Substitutions in a minibinder against an MmcQ/YjbR family protein

The target was a bacterial MmcQ/YjbR family DNA-binding protein.

Target sequence: MTDPGDVPPEILARLRPVCLGLPEAYEEPAWVGTRWRIRKRTFAHVLTVDPDHQAAYARAAASDEPICVLTFRSPGDEIAGLLAGGRPFFKPDWGADVVGMVVDDGVDWAEVGELLTESYCVLAPKKLAALVDRPDGPPARPTGPGQPSGTSGARRDMLPG

Starting binder: SDKARAEKIAAQIISVQAQLKKLAAEGKEGSKAYQELANELEELFQELFSGKGTEELYKKLKQ

Modelled complex:
């Protein structure tokens, strides 16, 4: 028997590598569910929503059944695009940058990884965010990918944005 | 208790809202301080609304 607020372990196993791989990110229990933070800001929060108990979440997701949701932050100019695609995205009304998604068997985990990385970059100090999104100017001497050493700096984002 | 936790979070929300209102009155909506408080407010609402029945409790408190 699973408490309504419990997140399935397989979902946590998917989220942890993405979230904990980001500079100085940490995991902690939320009041309900699990959250990942940078400094004192939550860039990902996963919880099971019961419509009888978490009415604001259930209403935002338009669900009358228990669901697992992931909330994250999105840049303001990207929110409309996420919502225009419809399911699985929904817009909680208590945060200007907060976006939610229903987490079910259809989740595209590569997309989630990209969304959570962007959420982190919205909230993190610029120097830390730069370790994820920057630099766009590679060294003058390009290096083939060769054998990744397993260090966090093996590949950089080289795109200008 | 859950009720005590909800009341503590609601009190924090009210305090942060008052601080944001003060900064807005000073024309500081673009400041780092305003942004940090706005982010904190979103965190507090997200946590409060995850609690059982706490949206109704908050509505009663803000009258």
């Amino acid at each position: 028997m699973t408490d309504p607020g419990d997140v399935p372990p397989e979902i946590l196993a998917r989220l942890r590598p993405v979230c904990l791989g980001l500079p100085e990110a940490y995991e902690e229990p939320a009041w309900v569910g699990t959250r990942w933070r940078i400094r004192k800001r939550t860039f990902a929060h996963v919880l099971t929503v019961d419509p009888d108990h978490q009415a604001a979440y259930a209403r935002a997701a338009a669900s009358d059944e228990p669901i697992c949701v992931l909330t994250f932050r999105s840049p303001g100019d990207e929110i409309a695009g996420l919502l225009a695609g419809g399911r699985p995205f929904f817009k909680p009304d208590w945060g200007a940058d907060v976006v939610g998604m229903v987490v079910d068997d259809g989740v595209d985990w590569a997309e989630v990884g990209e969304l959570l990385t962007e959420s982190y970059c919205v909230l993190a100090p610029k120097k830390l965010a730069a370790l994820v999104d920057r630099p766009d100017g590679p060294p003058a001497r390009p290096t083939g990918p060769g054998q990744p050493s397993g260090t966090s700096g093996a590949r950089r984002d080289m795109l200008p944005g | 208790s859950d009720k005590a936790r909800a009341e503590k979070i609601a009190a924090q929300i009210i305090s942060v809202q008052a601080q944001l209102k003060k900064l807005a009155a000073e024309g500081k909506e673009g400041s780092k301080a305003y942004q940090e408080l706005a982010n904190e407010l979103e965190e507090l609402f997200q946590e409060l609304f995850s609690g059982k029945g706490t949206e109704e409790l908050y509505k009663k408190l803000k009258q």

All structures and changes in binding described here were predicted by computation, not measured.

1. The first variant made S50I in the binder's second helix, where serine touched target V32 and Y57 and made a backbone hydrogen bond to Q54. The model left the interface about as strong, and the starting design remained the incumbent. Isoleucine added contacts with target W31, H45 and L47, but binder Q46 lost two hydrogen bonds, perhaps cancelling the benefit.

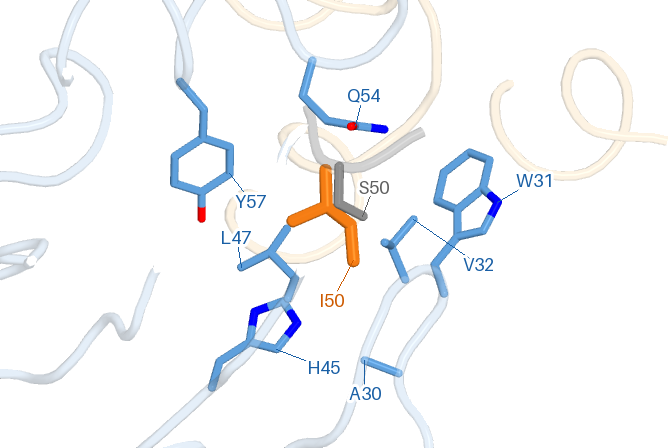
S50I beside target W31, V32, H45, L47 and Y57, with the old side chain gray, the new one orange and target residues blue. Dashes in these pictures mark polar contacts in a single prediction; the text follows the consensus of the predictions, so the two can differ.

2. E55A, in the third helix, replaced a glutamate that lay against target A56 and formed a salt bridge with R59. The binding prediction was a large gain, making this the incumbent. Alanine kept only the A56 contact, but binder Y58 gained a hydrogen bond to target D93, and binder F49 reached target P92. The smaller side chain may have let the helix settle more favorably.

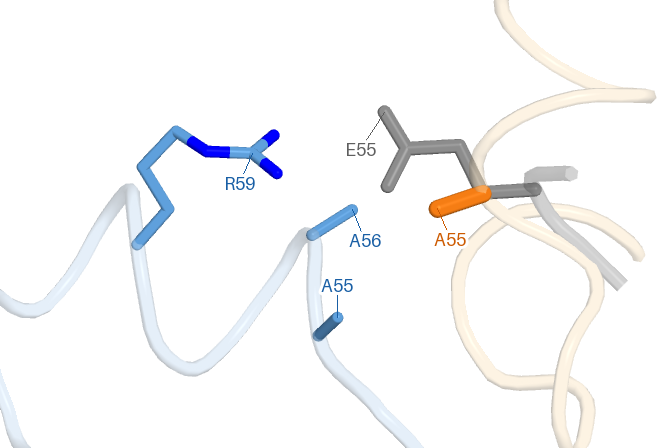
E55A with target A55, A56 and R59.

3. E43Q, S50Y and K62R came together. E43 had paired with target R37 and R73 and hydrogen-bonded to T42, S50 had met V32, Q54 and Y57, and K62 had grazed D93 and W94. The incumbent was predicted to remain the better binder by far. The variant could not be placed reliably on the target, so its contacts offered no explanation.

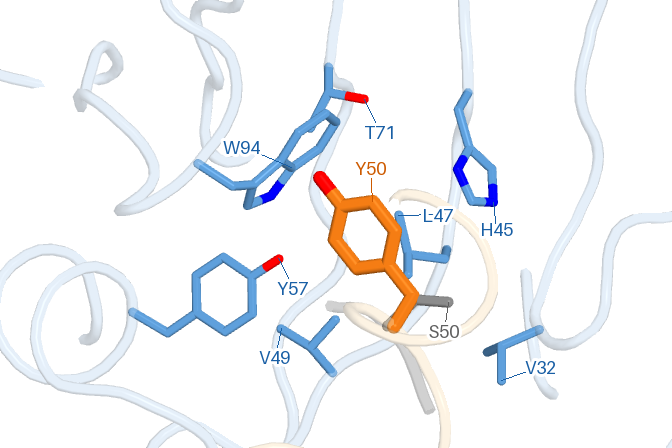
S50Y near target V32, H45, L47 and Y57.

4. D2Y, E43L and F49R altered a contact with target W31, the glutamate facing the target's arginines, and a ring resting on target A56, Y57, P92 and W94. This was predicted to be a much poorer binder. Y2 still touched W31, but L43 lost the salt bridges and hydrogen bonds, and R49 paired with target D93 while approaching the like-charged R59. Either of the latter two changes could have been costly.

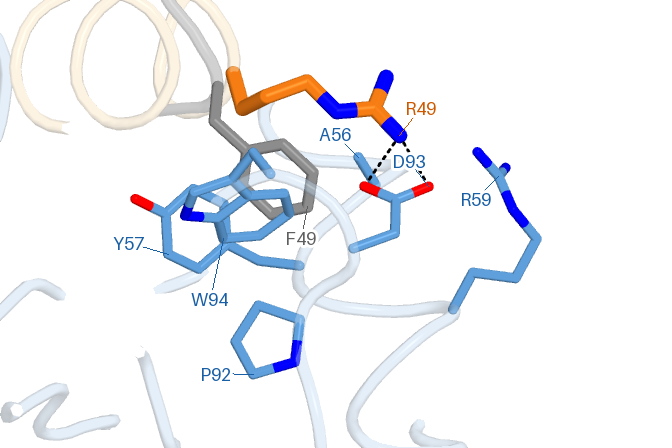
F49R among target A56, Y57, R59, D93 and W94.

5. The next variant combined E42D, F49V and K59Q. E42 had paired with target R73 near D97, F49 had lain against Y57, W94 and their neighbors, and K59 had no lasting contact. The binder was predicted to hold more tightly and became the incumbent, carrying these substitutions and E55A forward. D42 paired with both target R41 and R73, V49 kept Y57 and W94, and Q59 brushed D93. Binder E43 also gained a salt bridge to target R41, and binder K62 one to D93. Better charge pairing plausibly helped, though no single substitution could be credited.

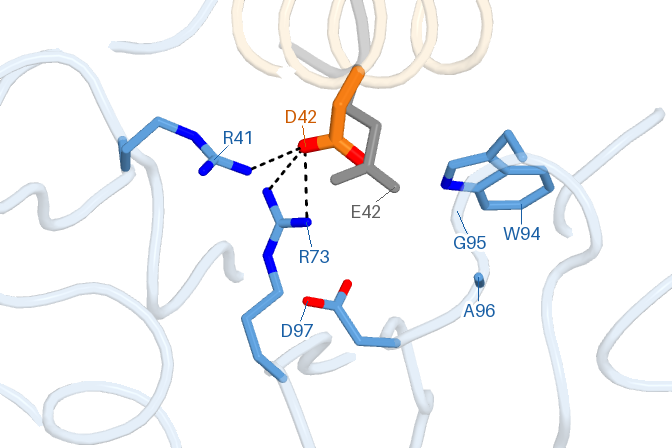
E42D with target R41, R73 and D97.

6. V49Y put an aromatic ring in place of the valine touching target Y57 and W94. Afterward, the binder was expected to bind far more loosely. Tyrosine added target A56, but binder D42 and E43 lost their salt bridges to target R41. Its bulk may have nudged the helix away from that arginine.

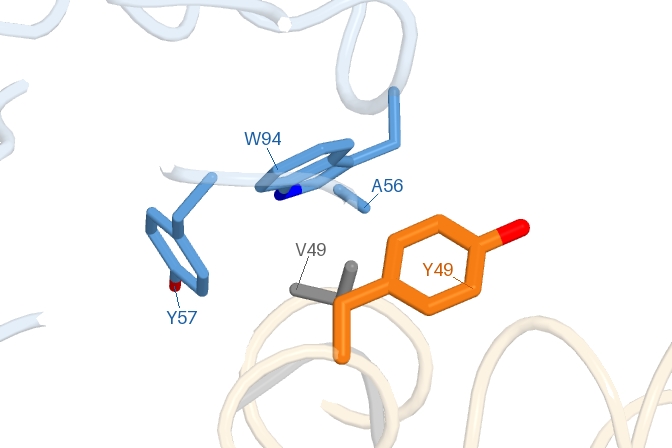
V49Y with target A56, Y57 and W94.

7. S50D changed a serine now making only a backbone hydrogen bond to target Q54. The model indicated a weaker interface. Aspartate kept that bond, touched target V32 and hydrogen-bonded to Y57, while binder E47 left target W31. Placing a charge among largely nonpolar neighbors probably cost more than the new bond returned.

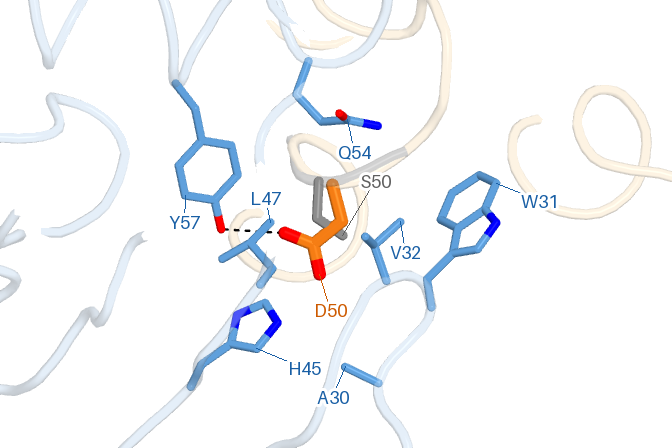
S50D near target W31, V32, Q54 and Y57.

8. V49L lengthened the side chain facing target Y57 and W94 by one carbon. The computed result was a large loss of binding. Like tyrosine, leucine reached target A56 while the salt bridges to R41 disappeared, and binder D42 also lost target R73. Even modest extra bulk here seemed to disturb charge pairs further along the helix.

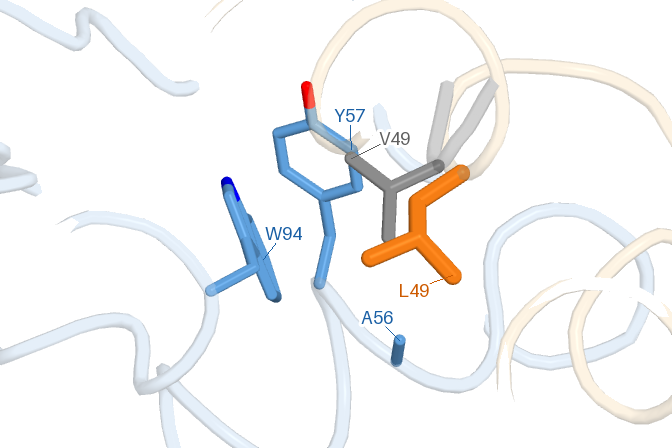
V49L with target A56, Y57 and W94.

9. N39H, E43D and G51M changed a hydrogen-bond partner of target R41, the glutamate bridging R37, R41 and R73, and a loop glycine skimming W31, H53 and Q54. The incumbent was predicted to bind far better than this variant. H39 turned to target R73, D97 and L123, M51 touched W31, and both binder D42 and D43 lacked salt bridges to R41. Although binder E40 picked up that arginine, the rearrangement may have been a poor trade.

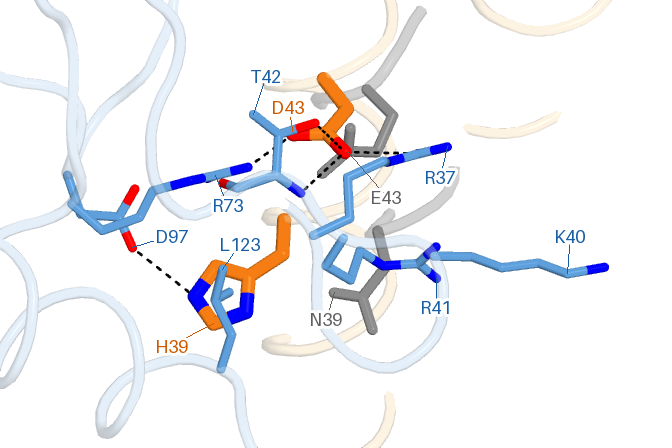
E43D and N39H with target R37, R41, T42, R73, D97 and L123.

10. F45M replaced a phenylalanine in only glancing contact with target W94. Predicted binding was on par with the incumbent, which stayed. Methionine touched W94 just as lightly, suggesting that the ring contributed little to the interface.

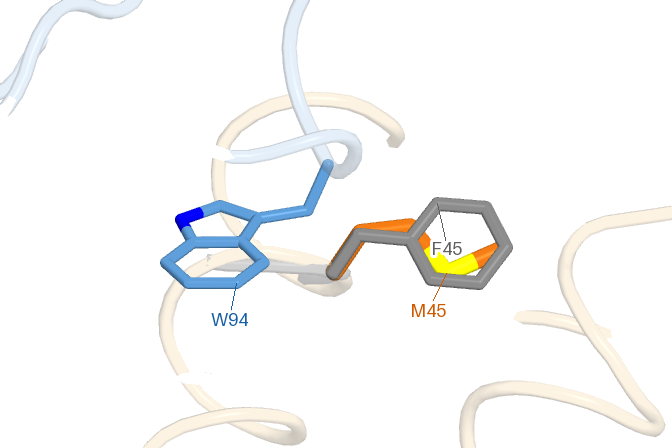
F45M beside target W94.

11. E47Q removed the charge from a glutamate lying against target W31. The binder was predicted to grip less tightly. Glutamine only grazed target W31 and R35, so it may have given up both packing and attraction to the nearby arginine.

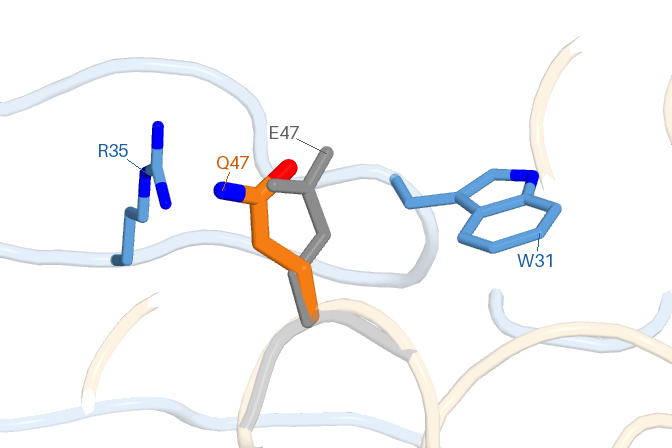
E47Q with target W31 and R35.

12. D2I and I9M changed two first-helix contacts with target W31, while N39D changed the asparagine bonded to R41. After these substitutions, modelled binding was looser. I2 scarcely reached W31, M9 kept it, and D39 formed a salt bridge with R41. Binder A55 lost its contacts with target A55 and A56, hinting that the third helix sat less well.

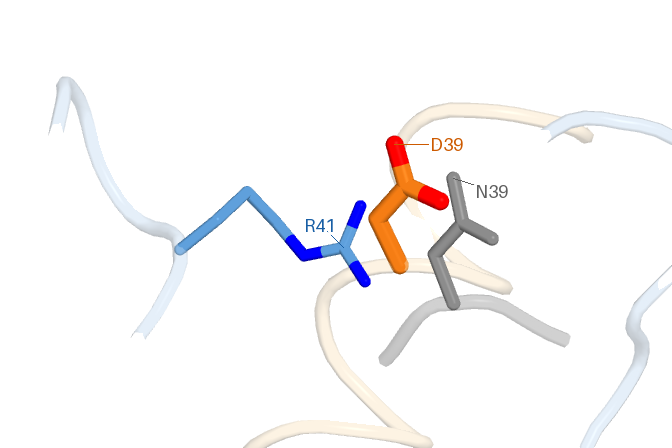
N39D beside target R41.

13. D2M, E43W and K52H replaced residues touching target W31, the three arginines and H53, respectively. The modelled interface weakened. M2 and H52 kept their partners, but the binder shifted, and W43 lay against target A30, R35, T42 and H45 without salt bridges. The added packing apparently did not replace the lost charge pairs.

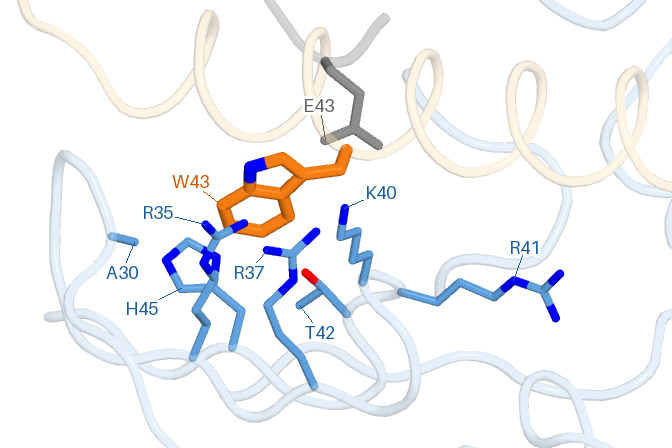
E43W among target A30, R35, R37, R41, T42 and H45.

14. E43D, E47L and V49A altered the contacts with the target's arginines, its W31, and its Y57 and W94, respectively. The prediction was a large drop in binding. D43 kept R37 and R73, L47 barely reached W31, and A49 retained both aromatic partners. Binder N39, D42 and D43 all let go of target R41, a possible cause that could not be pinned on one substitution.

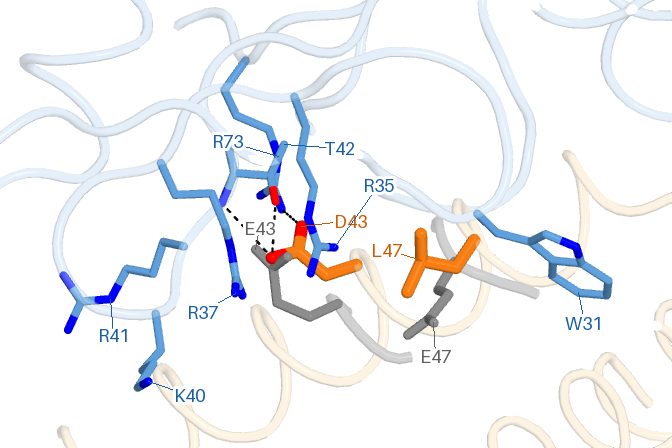
E43D and E47L with target W31, R35, R37, R41, T42 and R73.

15. I9S put a small polar residue where isoleucine had rested on target W31. The variant was predicted to match the incumbent and was not adopted. Serine made no lasting contact, and binder D2 also left W31, suggesting that these first-helix contacts mattered little.

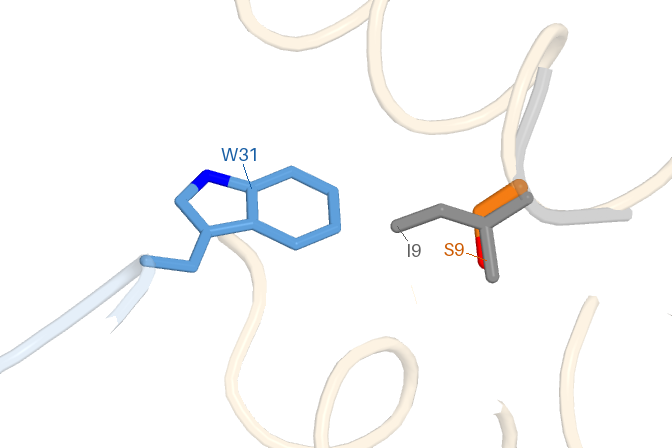
I9S near target W31.

16. I9L exchanged the same isoleucine beside target W31 for its isomer. It was computed to bind about as well, so the incumbent stood. Leucine kept the contact and binder D2 gained a hydrogen bond to W31, again consistent with a tolerant position.

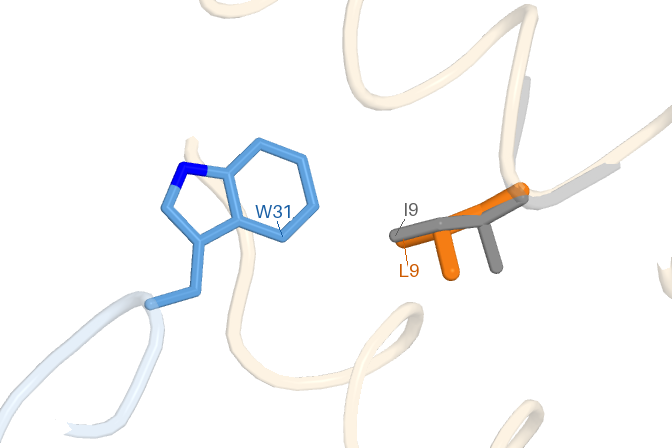
I9L beside target W31.

17. E47D shortened the glutamate lying on target W31. The binder was expected to hold about as tightly as the incumbent, which remained. Aspartate traded W31 for a salt bridge with target R35. Set beside E47Q, this suggested that negative charge mattered more here than length.

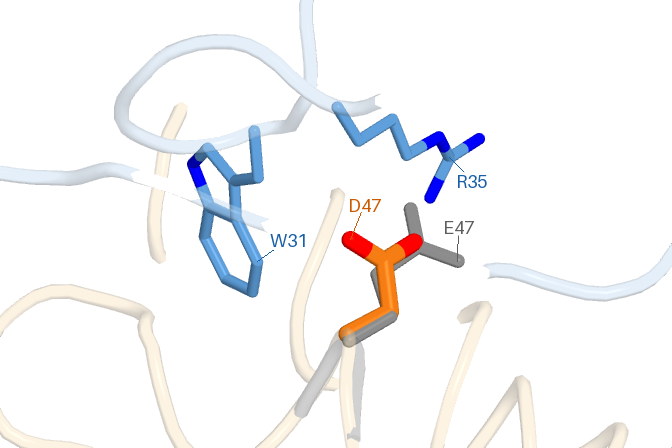
E47D with target W31 and R35.

18. A6V, D42E and E47K changed an alanine grazing target W31, the aspartate paired with R41 and R73, and the glutamate on W31. Predicted binding became much looser. V6 and K47 both touched W31, while E42 kept only the R73 salt bridge. Losing R41 and placing a positive charge near target R35 could both have contributed.

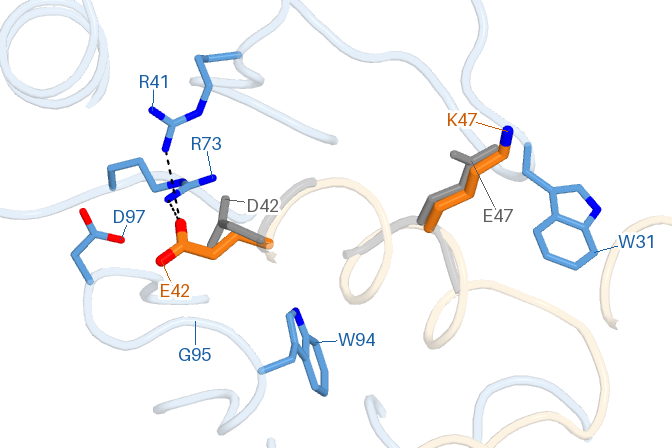
D42E and E47K with target W31, R41, R73 and D97.

19. E43Q, alone, neutralized the glutamate that paired with target R37, R41 and R73 and hydrogen-bonded to T42. The model predicted a weaker interface. Glutamine kept just a hydrogen bond to the T42 backbone, and binder D42 lost both its salt bridges too. The charge at position 43 therefore seemed to support the surrounding network.

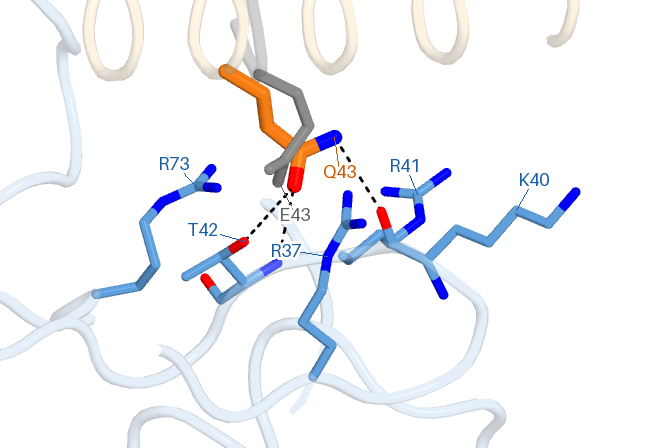
E43Q with target R37, R41, T42 and R73.

The best design was variant 5, carrying E42D, F49V, E55A and K59Q, and it was predicted to bind far better than the start.

Final binder: SDKARAEKIAAQIISVQAQLKKLAAEGKEGSKAYQELANELDELFQELVSGKGTAELYQKLKQ

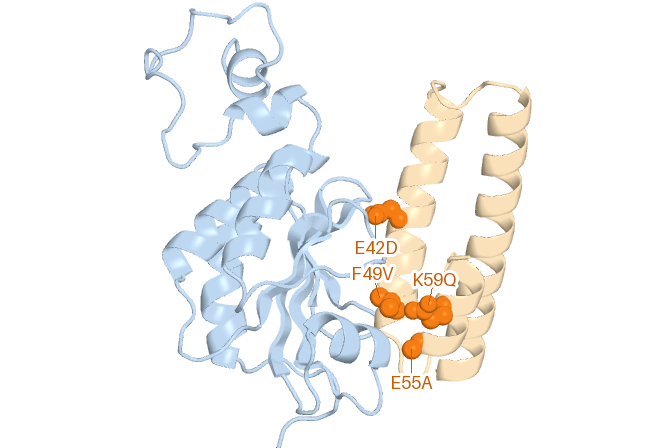
The final complex, with the target pale blue, the binder pale orange and side chains that differ from the start as orange spheres.

The predictions favored an acidic pair on the binder's second helix facing target R37, R41 and R73. Glutamate suited position 43, where it also hydrogen-bonded to target T42, and every variant replacing it fared worse. Aspartate at 42 and asparagine at 39 completed the hold on target R41, though neither was tested alone. Against target Y57 and W94, binder position 49 did better with compact valine than with leucine or tyrosine. Alanine at 55, facing target A56, gave the clearest single gain, accompanied by a hydrogen bond from binder Y58 to target D93.

Binder position 47 favored either acidic residue near target W31 and R35, while positions 9 and 45 tolerated the changes tried, and position 50 accepted isoleucine. The predictions argued against removing the charge at 43 or 47, enlarging valine 49, or placing aspartate at 50. Extra contacts seldom helped when the salt bridges to the target's arginines were lost.